The target is a DUF5678 domain-containing protein from Methanomicrobia, possibly just one domain of it: MEEKTELELRLDDKAFEEMREELTKKYPRKWVTIFRGKVISVGDTYDESARKARQEYGEKPMVTRQVVPKGEEKYWIV

The starting design is a 92-residue minibinder: SEEATKKNIDKLIKEIVKEAIDKKKVAKIIDKLIQMLKDMKKKGKSKKEILKHGDYIIKSLSKAKKGMPEDVADDVDIKINLIAYIANKLVQ

Predicted structure:
Amino acid sequence: MEEKTELELRLDDKAFEEMREELTKKYPRKWVTIFRGKVISVGDTYDESARKARQEYGEKPMVTRQVVPKGEEKYWIV
Amino acid sequence: SEEATKKNIDKLIKEIVKEAIDKKKVAKIIDKLIQMLKDMKKKGKSKKEILKHGDYIIKSLSKAKKGMPEDVADDVDIKINLIAYIANKLVQ
């Protein structure tokens, strides 16, 4: 069960990486949620993007990532 | 207690940082973090408490990734999304 869920997440994470350059142009520093290889929501925070996706598609395994260049993920430095 | 739970999470995160180049060992420790959330549900912990600790785990893992090789860090990203899914499912 979790093995199938993890595979779905790996495929969507790969899809995010393939789209990263395009998404950086469209949605710089936004948070996107990917389901079945497609961006299904965009938000200003992780929670906003994930919540919108859950509202539309239910509780499914989905990838929510911040649109930043690889290696720049976070720093916050907070 | 919340304090004891956070202490146990911090211990496991420290182990992940120590094993940062060993993808298999990191994955096994993350499985323990996932089991902690499942155990909280079994013990009747509140939805808010389960989500709070899930969020804490996710943020701690996001920070720990900085010292990992790229392939290990990419795997941790997938595990973070799995943790988010599991935490939200547990509180349905």
């Amino acid at each position: 069960m979790e093995e199938k869920t993890e595979l779905e997440l790996r495929l969507d994470d790969k899809a995010f990486e393939e789209m990263r350059e395009e998404l950086t142009k469209k949605y710089p520093r936004k948070w996107v949620t990917i389901f079945r290889g497609k961006v299904i929501s965009v938000g200003d925070t992780y929670d906003e993007s994930a919540r919108k996706a859950r509202q539309e598609y239910g509780e499914k395994p989905m990838v929510t990532r911040q649109v930043v260049p690889k290696g720049e993920e976070k720093y916050w430095i907070v | 207690s919340e304090e004891a739970t956070k202490k146990n999470i911090d211990k496991l995160i420290k182990e992940i940082v120590k094993e940062a180049i060993d993808k298999k060992k990191v994955a096994k420790i993350i499985d323990k973090l996932i089991q902690m959330l499942k155990d909280m549900k079994k013990k009747g912990k509140s939805k808010k408490e389960i989500l709070k600790h899930g969020d804490y785990i996710i943020k701690s893992l996001s920070k720990a990734k900085k010292g990992m090789p790229e392939d290990v860090a990419d795997d941790v990203d997938i595990k973070i999304n799995l943790i988010a899914y599991i935490a939200n499912k547990l509180v349905q």

The binder's fourth helix covers most of the site. Its I78, N81, L82 and Y85 lie against target residues T5, L9, R10, D13, K60, P61 and V63. Around them, binder K38, D75 and K79 form salt bridges with target E2, R10 and E6, respectively. All structures and outcomes here are computed, not measured. Each mutant is compared with the baseline, the best design so far.

The first mutant, N88->H, scores above the starting design and becomes the baseline. On helix 4, the asparagine only grazes target R54 and E59, whereas histidine rests against both, probably because its ring offers more surface. Binder Y85 also gains contact with target E59, and binder I86 with target E2.

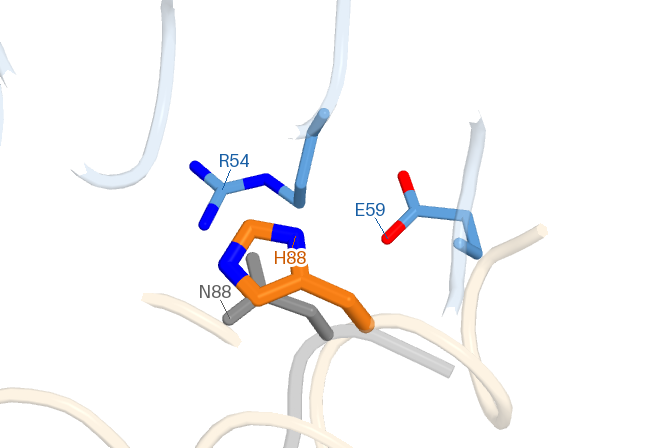
N88->H beside target R54 and E59, with the old side chain gray, the new one orange and target residues blue. In every panel, a dashed line is a polar contact in that particular model; some don't hold up in repeat predictions, and the text doesn't count them.

E2->D/N81->Y is expected to enhance affinity, and both changes are kept. Binder position 2, in helix 1, has no stable target contact either way, so position 81 is the likelier cause. Asparagine there touches target L9 and V63 and hydrogen-bonds to the T64 backbone. Tyrosine gives up that bond but extends to target D13, R65 and W76, hydrogen-bonding to the first two.

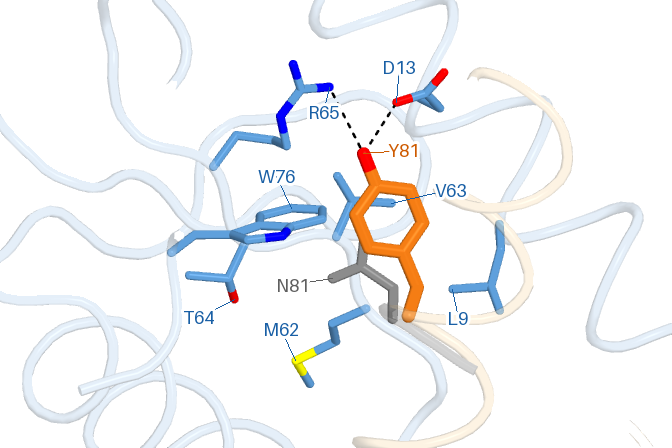
N81->Y among target L9, D13, V63, T64, R65 and W76.

With E70->D/Y81->F, predicted binding is essentially unchanged, and the baseline stays. Binder position 70 loses a marginal contact with target K70. Phenylalanine keeps the tyrosine's packing except against target W76, but lacks its hydrogen bonds. Those bonds may contribute little, or a salt bridge regained between binder D77 and target R65 may compensate.

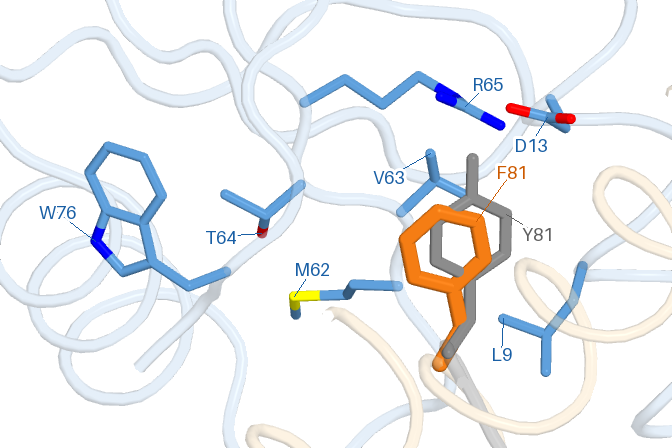
Y81->F among target L9, D13, V63, R65 and W76.

L82->I/I86->Y scores far below the baseline. Binder L82 normally sits against target T5, E6 and L9, while binder I86 skims target E2. The mutant cannot be placed reliably on the target, so there are no new contacts to explain the loss or to separate the two changes.

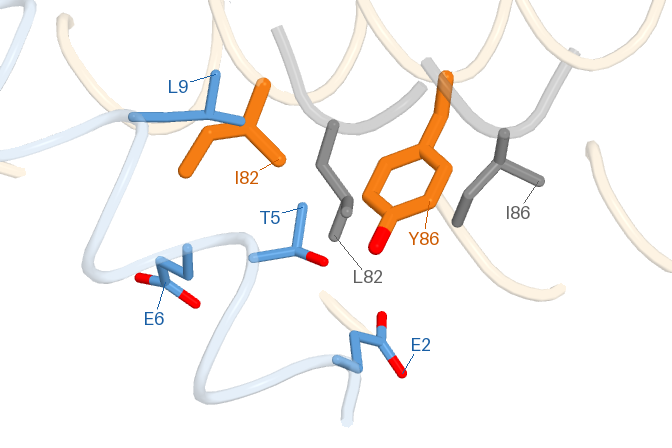
L82->I/I86->Y with target E2, T5, E6 and L9.

For D55->V/K79->Y, the predicted effect is strongly negative. Position 55, in binder helix 3, makes no lasting contact before or after. Binder K79 trades its salt bridge with target E6 for tyrosine packing against target M1. The binder shifts, and its K38 separates from target E2, suggesting that these charge pairs help hold it in register.

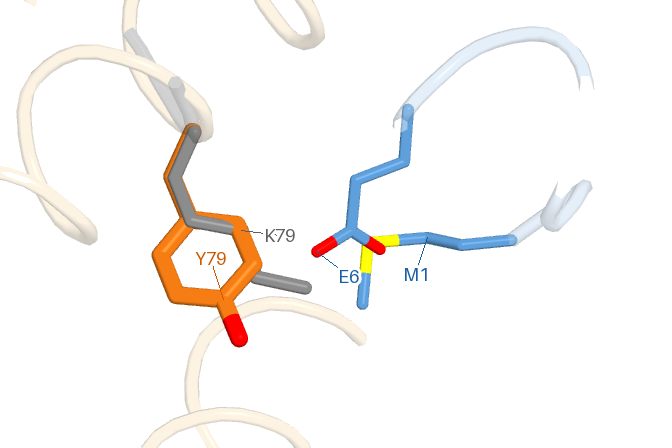
K79->Y near target M1 and E6.

Q92->W greatly reduces predicted binding. The binder's terminal glutamine lies against target E59, but tryptophan settles on target R54, which binder H88 then loses. The bulky indole may displace the histidine. The binder moves, and new contacts with target Y75 and V78 do not make up the difference.

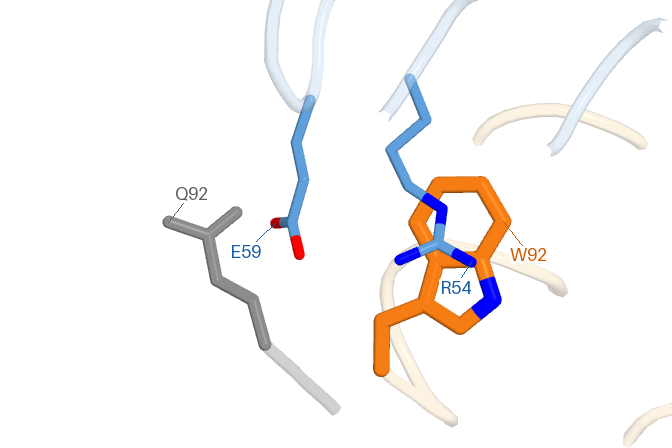
Q92->W near target R54 and E59.

H88->Y/Q92->A is expected to reduce affinity. Tyrosine still meets target R54, and alanine still meets target E59, just as the residues they replace do. The contacts alone do not explain this result.

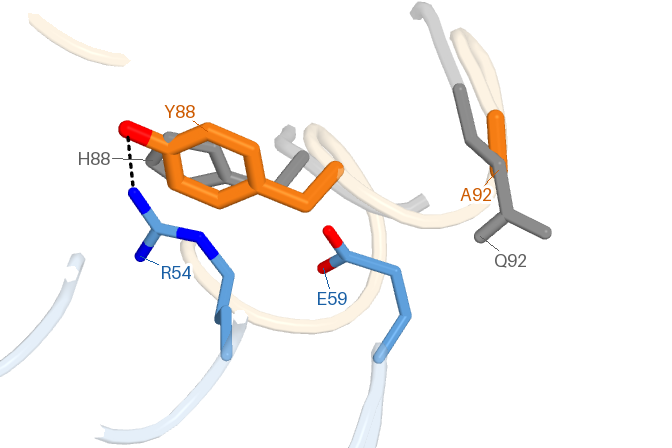
H88->Y/Q92->A with target R54 and E59.

The predicted effect of Y81->Q/Q92->H is negative. Glutamine behaves like the original asparagine, touching target L9 and V63 and bonding to the T64 backbone, without the ring's reach to D13, R65 and W76. Histidine at the binder's terminus lets go of target E59. Either loss could matter.

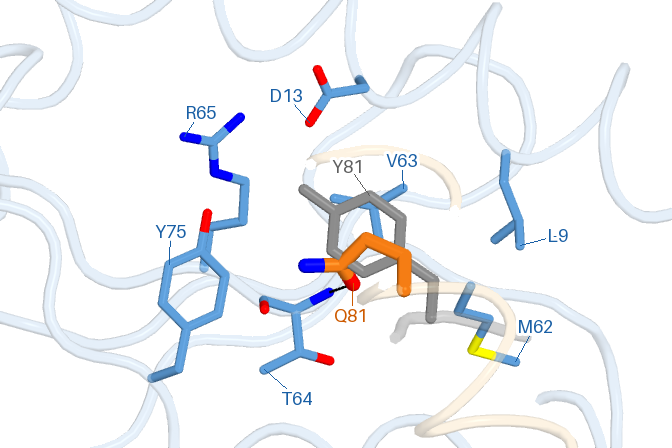
Y81->Q among target L9, D13, V63, T64 and R65.

K66->Q/A73->R improves predicted binding and becomes the baseline. In helix 3, lysine leans on target Y75, whereas glutamine only brushes target E73 and K74. Binder position 73 has no consistent contact with either side chain, and binder Y81 loses its hydrogen bond to target R65. Nothing in these contacts accounts for the gain.

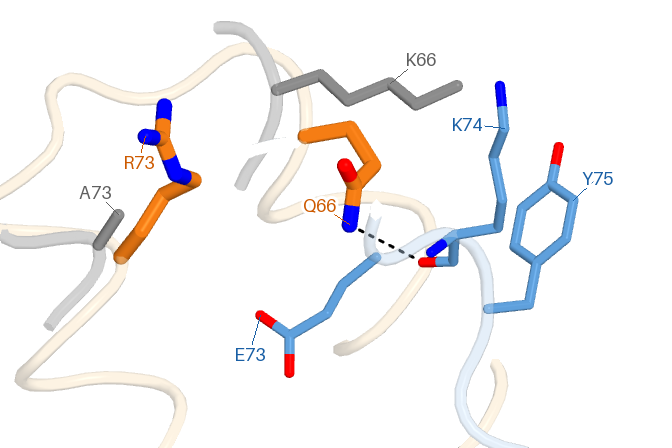
K66->Q/A73->R near target E73, K74 and Y75.

I58->W/Q92->K scores below this baseline. Isoleucine in helix 3 hardly reaches target V78, while tryptophan presses against both V78 and Y46. Lysine preserves the terminal contact with target E59, but the salt bridge from binder E70 to target K70 disappears. Added packing does not guarantee a better prediction, and neither change can be singled out.

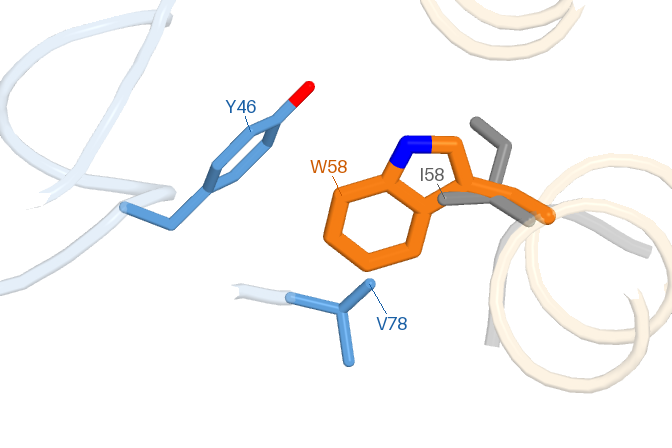
I58->W beside target Y46 and V78.

With K65->A/H88->Q, predicted binding is sharply reduced. Binder position 65 moves from target W76 to Y75, and glutamine at 88 leaves target R54, making only a faint contact with E59. Binder Y81 also detaches from target D13, so the damage appears to extend to the middle of the interface.

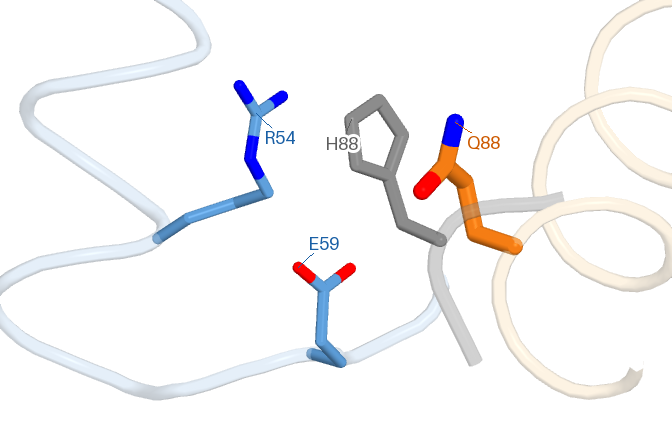
H88->Q beside target R54 and E59.

D75->Y/K79->I is expected to reduce affinity substantially. The two changes remove the salt bridges to target R10 and E6. Tyrosine instead lies against target M1 and E6, isoleucine finds no steady partner, and the binder shifts. This charged face of the target helix seems to need complementary charges more than hydrophobic bulk.

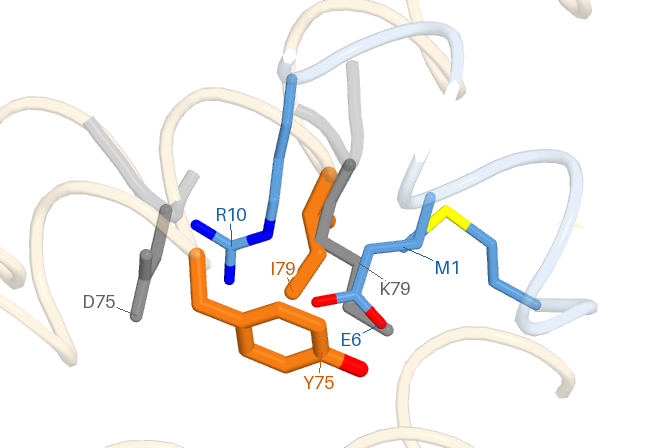
D75->Y/K79->I with target M1, E6 and R10.

For D77->L/Y81->D, the predicted effect is positive, and both changes enter the baseline. Leucine packs against target W76, which the old aspartate scarcely reaches. Aspartate at 81 gives up target D13 and W76 but keeps L9 and V63, restores the T64 backbone bond and forms a salt bridge with R65. The pair plausibly divides the tyrosine's work, with a hydrocarbon for the indole and a carboxylate for the arginine, though neither change is tested alone.

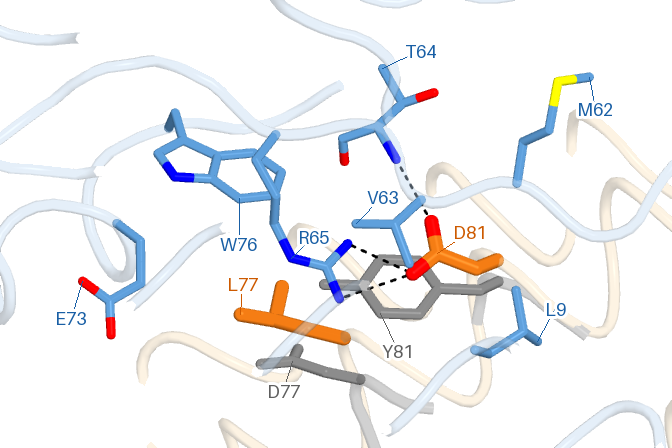
D77->L/Y81->D among target L9, V63, T64, R65 and W76.

Q66->M/I78->Q scores far below the new baseline, in which binder Q66 hydrogen-bonds to the backbone of target K74. Methionine loses that bond. Binder I78 lies across target L9, R10 and D13; glutamine retains only R10 and adds a bond to the E6 backbone. Binder D75 also loses its salt bridge to target R10. A polar amide probably suits this packed position poorly.

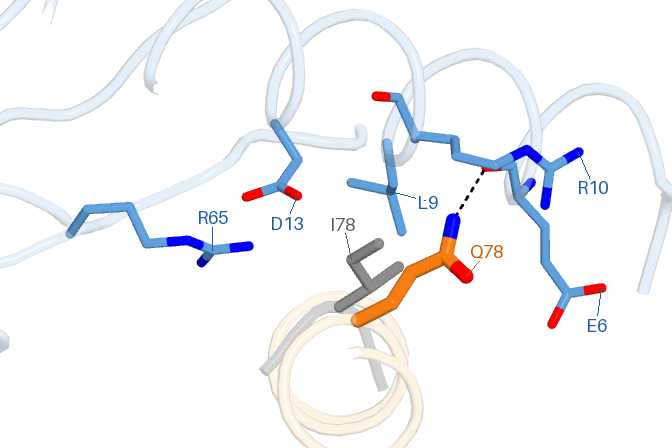
I78->Q among target E6, L9, R10 and D13.

S62->E has a strongly negative predicted effect. This helix 3 serine nestles against target I77 and hydrogen-bonds to the backbone of V78. Glutamate does neither, merely grazing target Y75, and binder D81 loses its bond to target T64. A longer, charged side chain apparently fits badly against the target's tail.

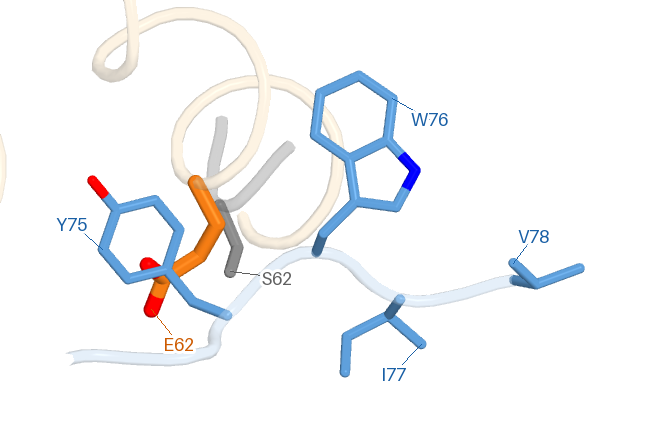
S62->E beside target Y75, W76, I77 and V78.

Predicted binding for I78->K/H88->W is greatly reduced. In the baseline, binder I78 covers target L9, R10 and D13, while binder H88 touches target R54 and E59 and hydrogen-bonds to R54. No dependable bound structure emerges for the mutant, so repulsion between the lysine and target R10 is only a possibility.

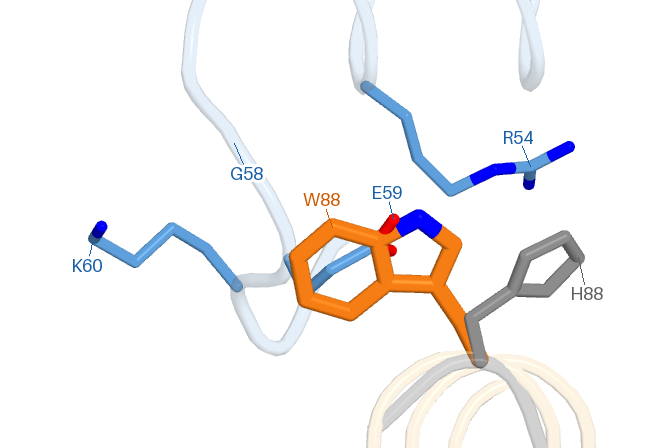
H88->W, with the mutant laid onto the baseline's pose, near target R54, G58, E59 and K60.

S62->L/H88->W is expected to reduce affinity. Leucine loses the serine's hold on target I77 and the V78 backbone, leaving only glancing contacts. Tryptophan stays against target R54 but lacks the histidine's hydrogen bond and its contact with target E59. At both positions, extra size seems a poor substitute for a well-placed polar group.

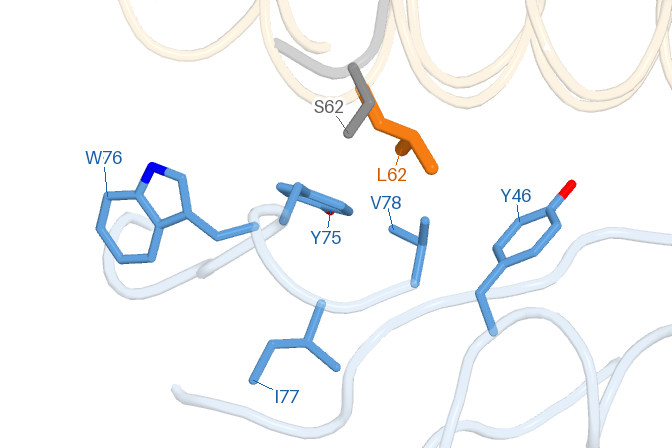
S62->L near target Y46, Y75, I77 and V78.

R73->H/D74->N leaves predicted binding about the same and is not carried forward. Histidine loosens the arginine's contact with target K74. Asparagine removes a salt bridge to target K70, but also a negative charge close to target E73, so the loss and the relief may cancel.

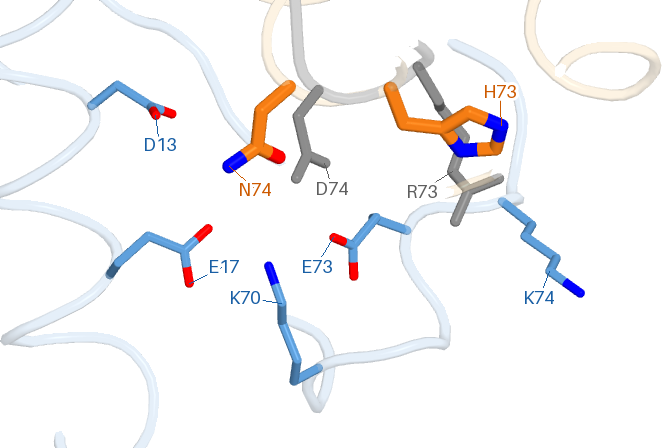
R73->H/D74->N near target K70, E73 and K74.

The best design carries E2->D/K66->Q/A73->R/D77->L/N81->D/N88->H, scores far above the start and has a confidently predicted interface: SDEATKKNIDKLIKEIVKEAIDKKKVAKIIDKLIQMLKDMKKKGKSKKEILKHGDYIIKSLSKAKQGMPEDVRDDVLIKIDLIAYIAHKLVQ

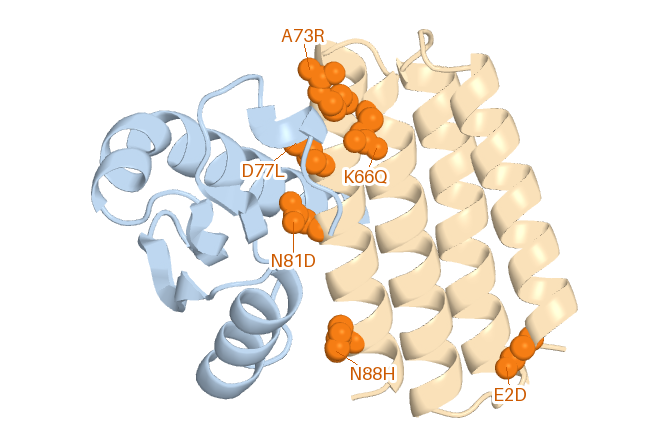
The whole final complex, with the target pale blue, the binder pale orange and side chains that differ from the start as orange spheres.

The predictions favor a binder whose fourth helix presents a hydrophobic strip: L77 against target W76, I78 and L82 around target L9, and Y85 against target T5 and E59 through P61. At binder position 81, an aromatic ring serves, but aspartate, which engages target R65 and the T64 backbone, does better when paired with L77. Alongside the strip, they favor complementary charges, with binder K38, D75 and K79 facing target E2, R10 and E6.

Near the binder's terminus, H88 and Q92 are the preferred partners for target R54 and E59. In helix 3, a small polar S62 suits the target's tail, whose backbone also bonds to binder K65 and Q66. Binder positions 70, 73 and 74 appear to tolerate modest changes.

The predictions argue against larger side chains at binder position 62 and tryptophan at 92. With less certainty, because the changes come in pairs, they also disfavor polar or charged residues at 78, larger rings at 88, isoleucine at 82 together with tyrosine at 86, and hydrophobic replacements for the charges at 75 and 79.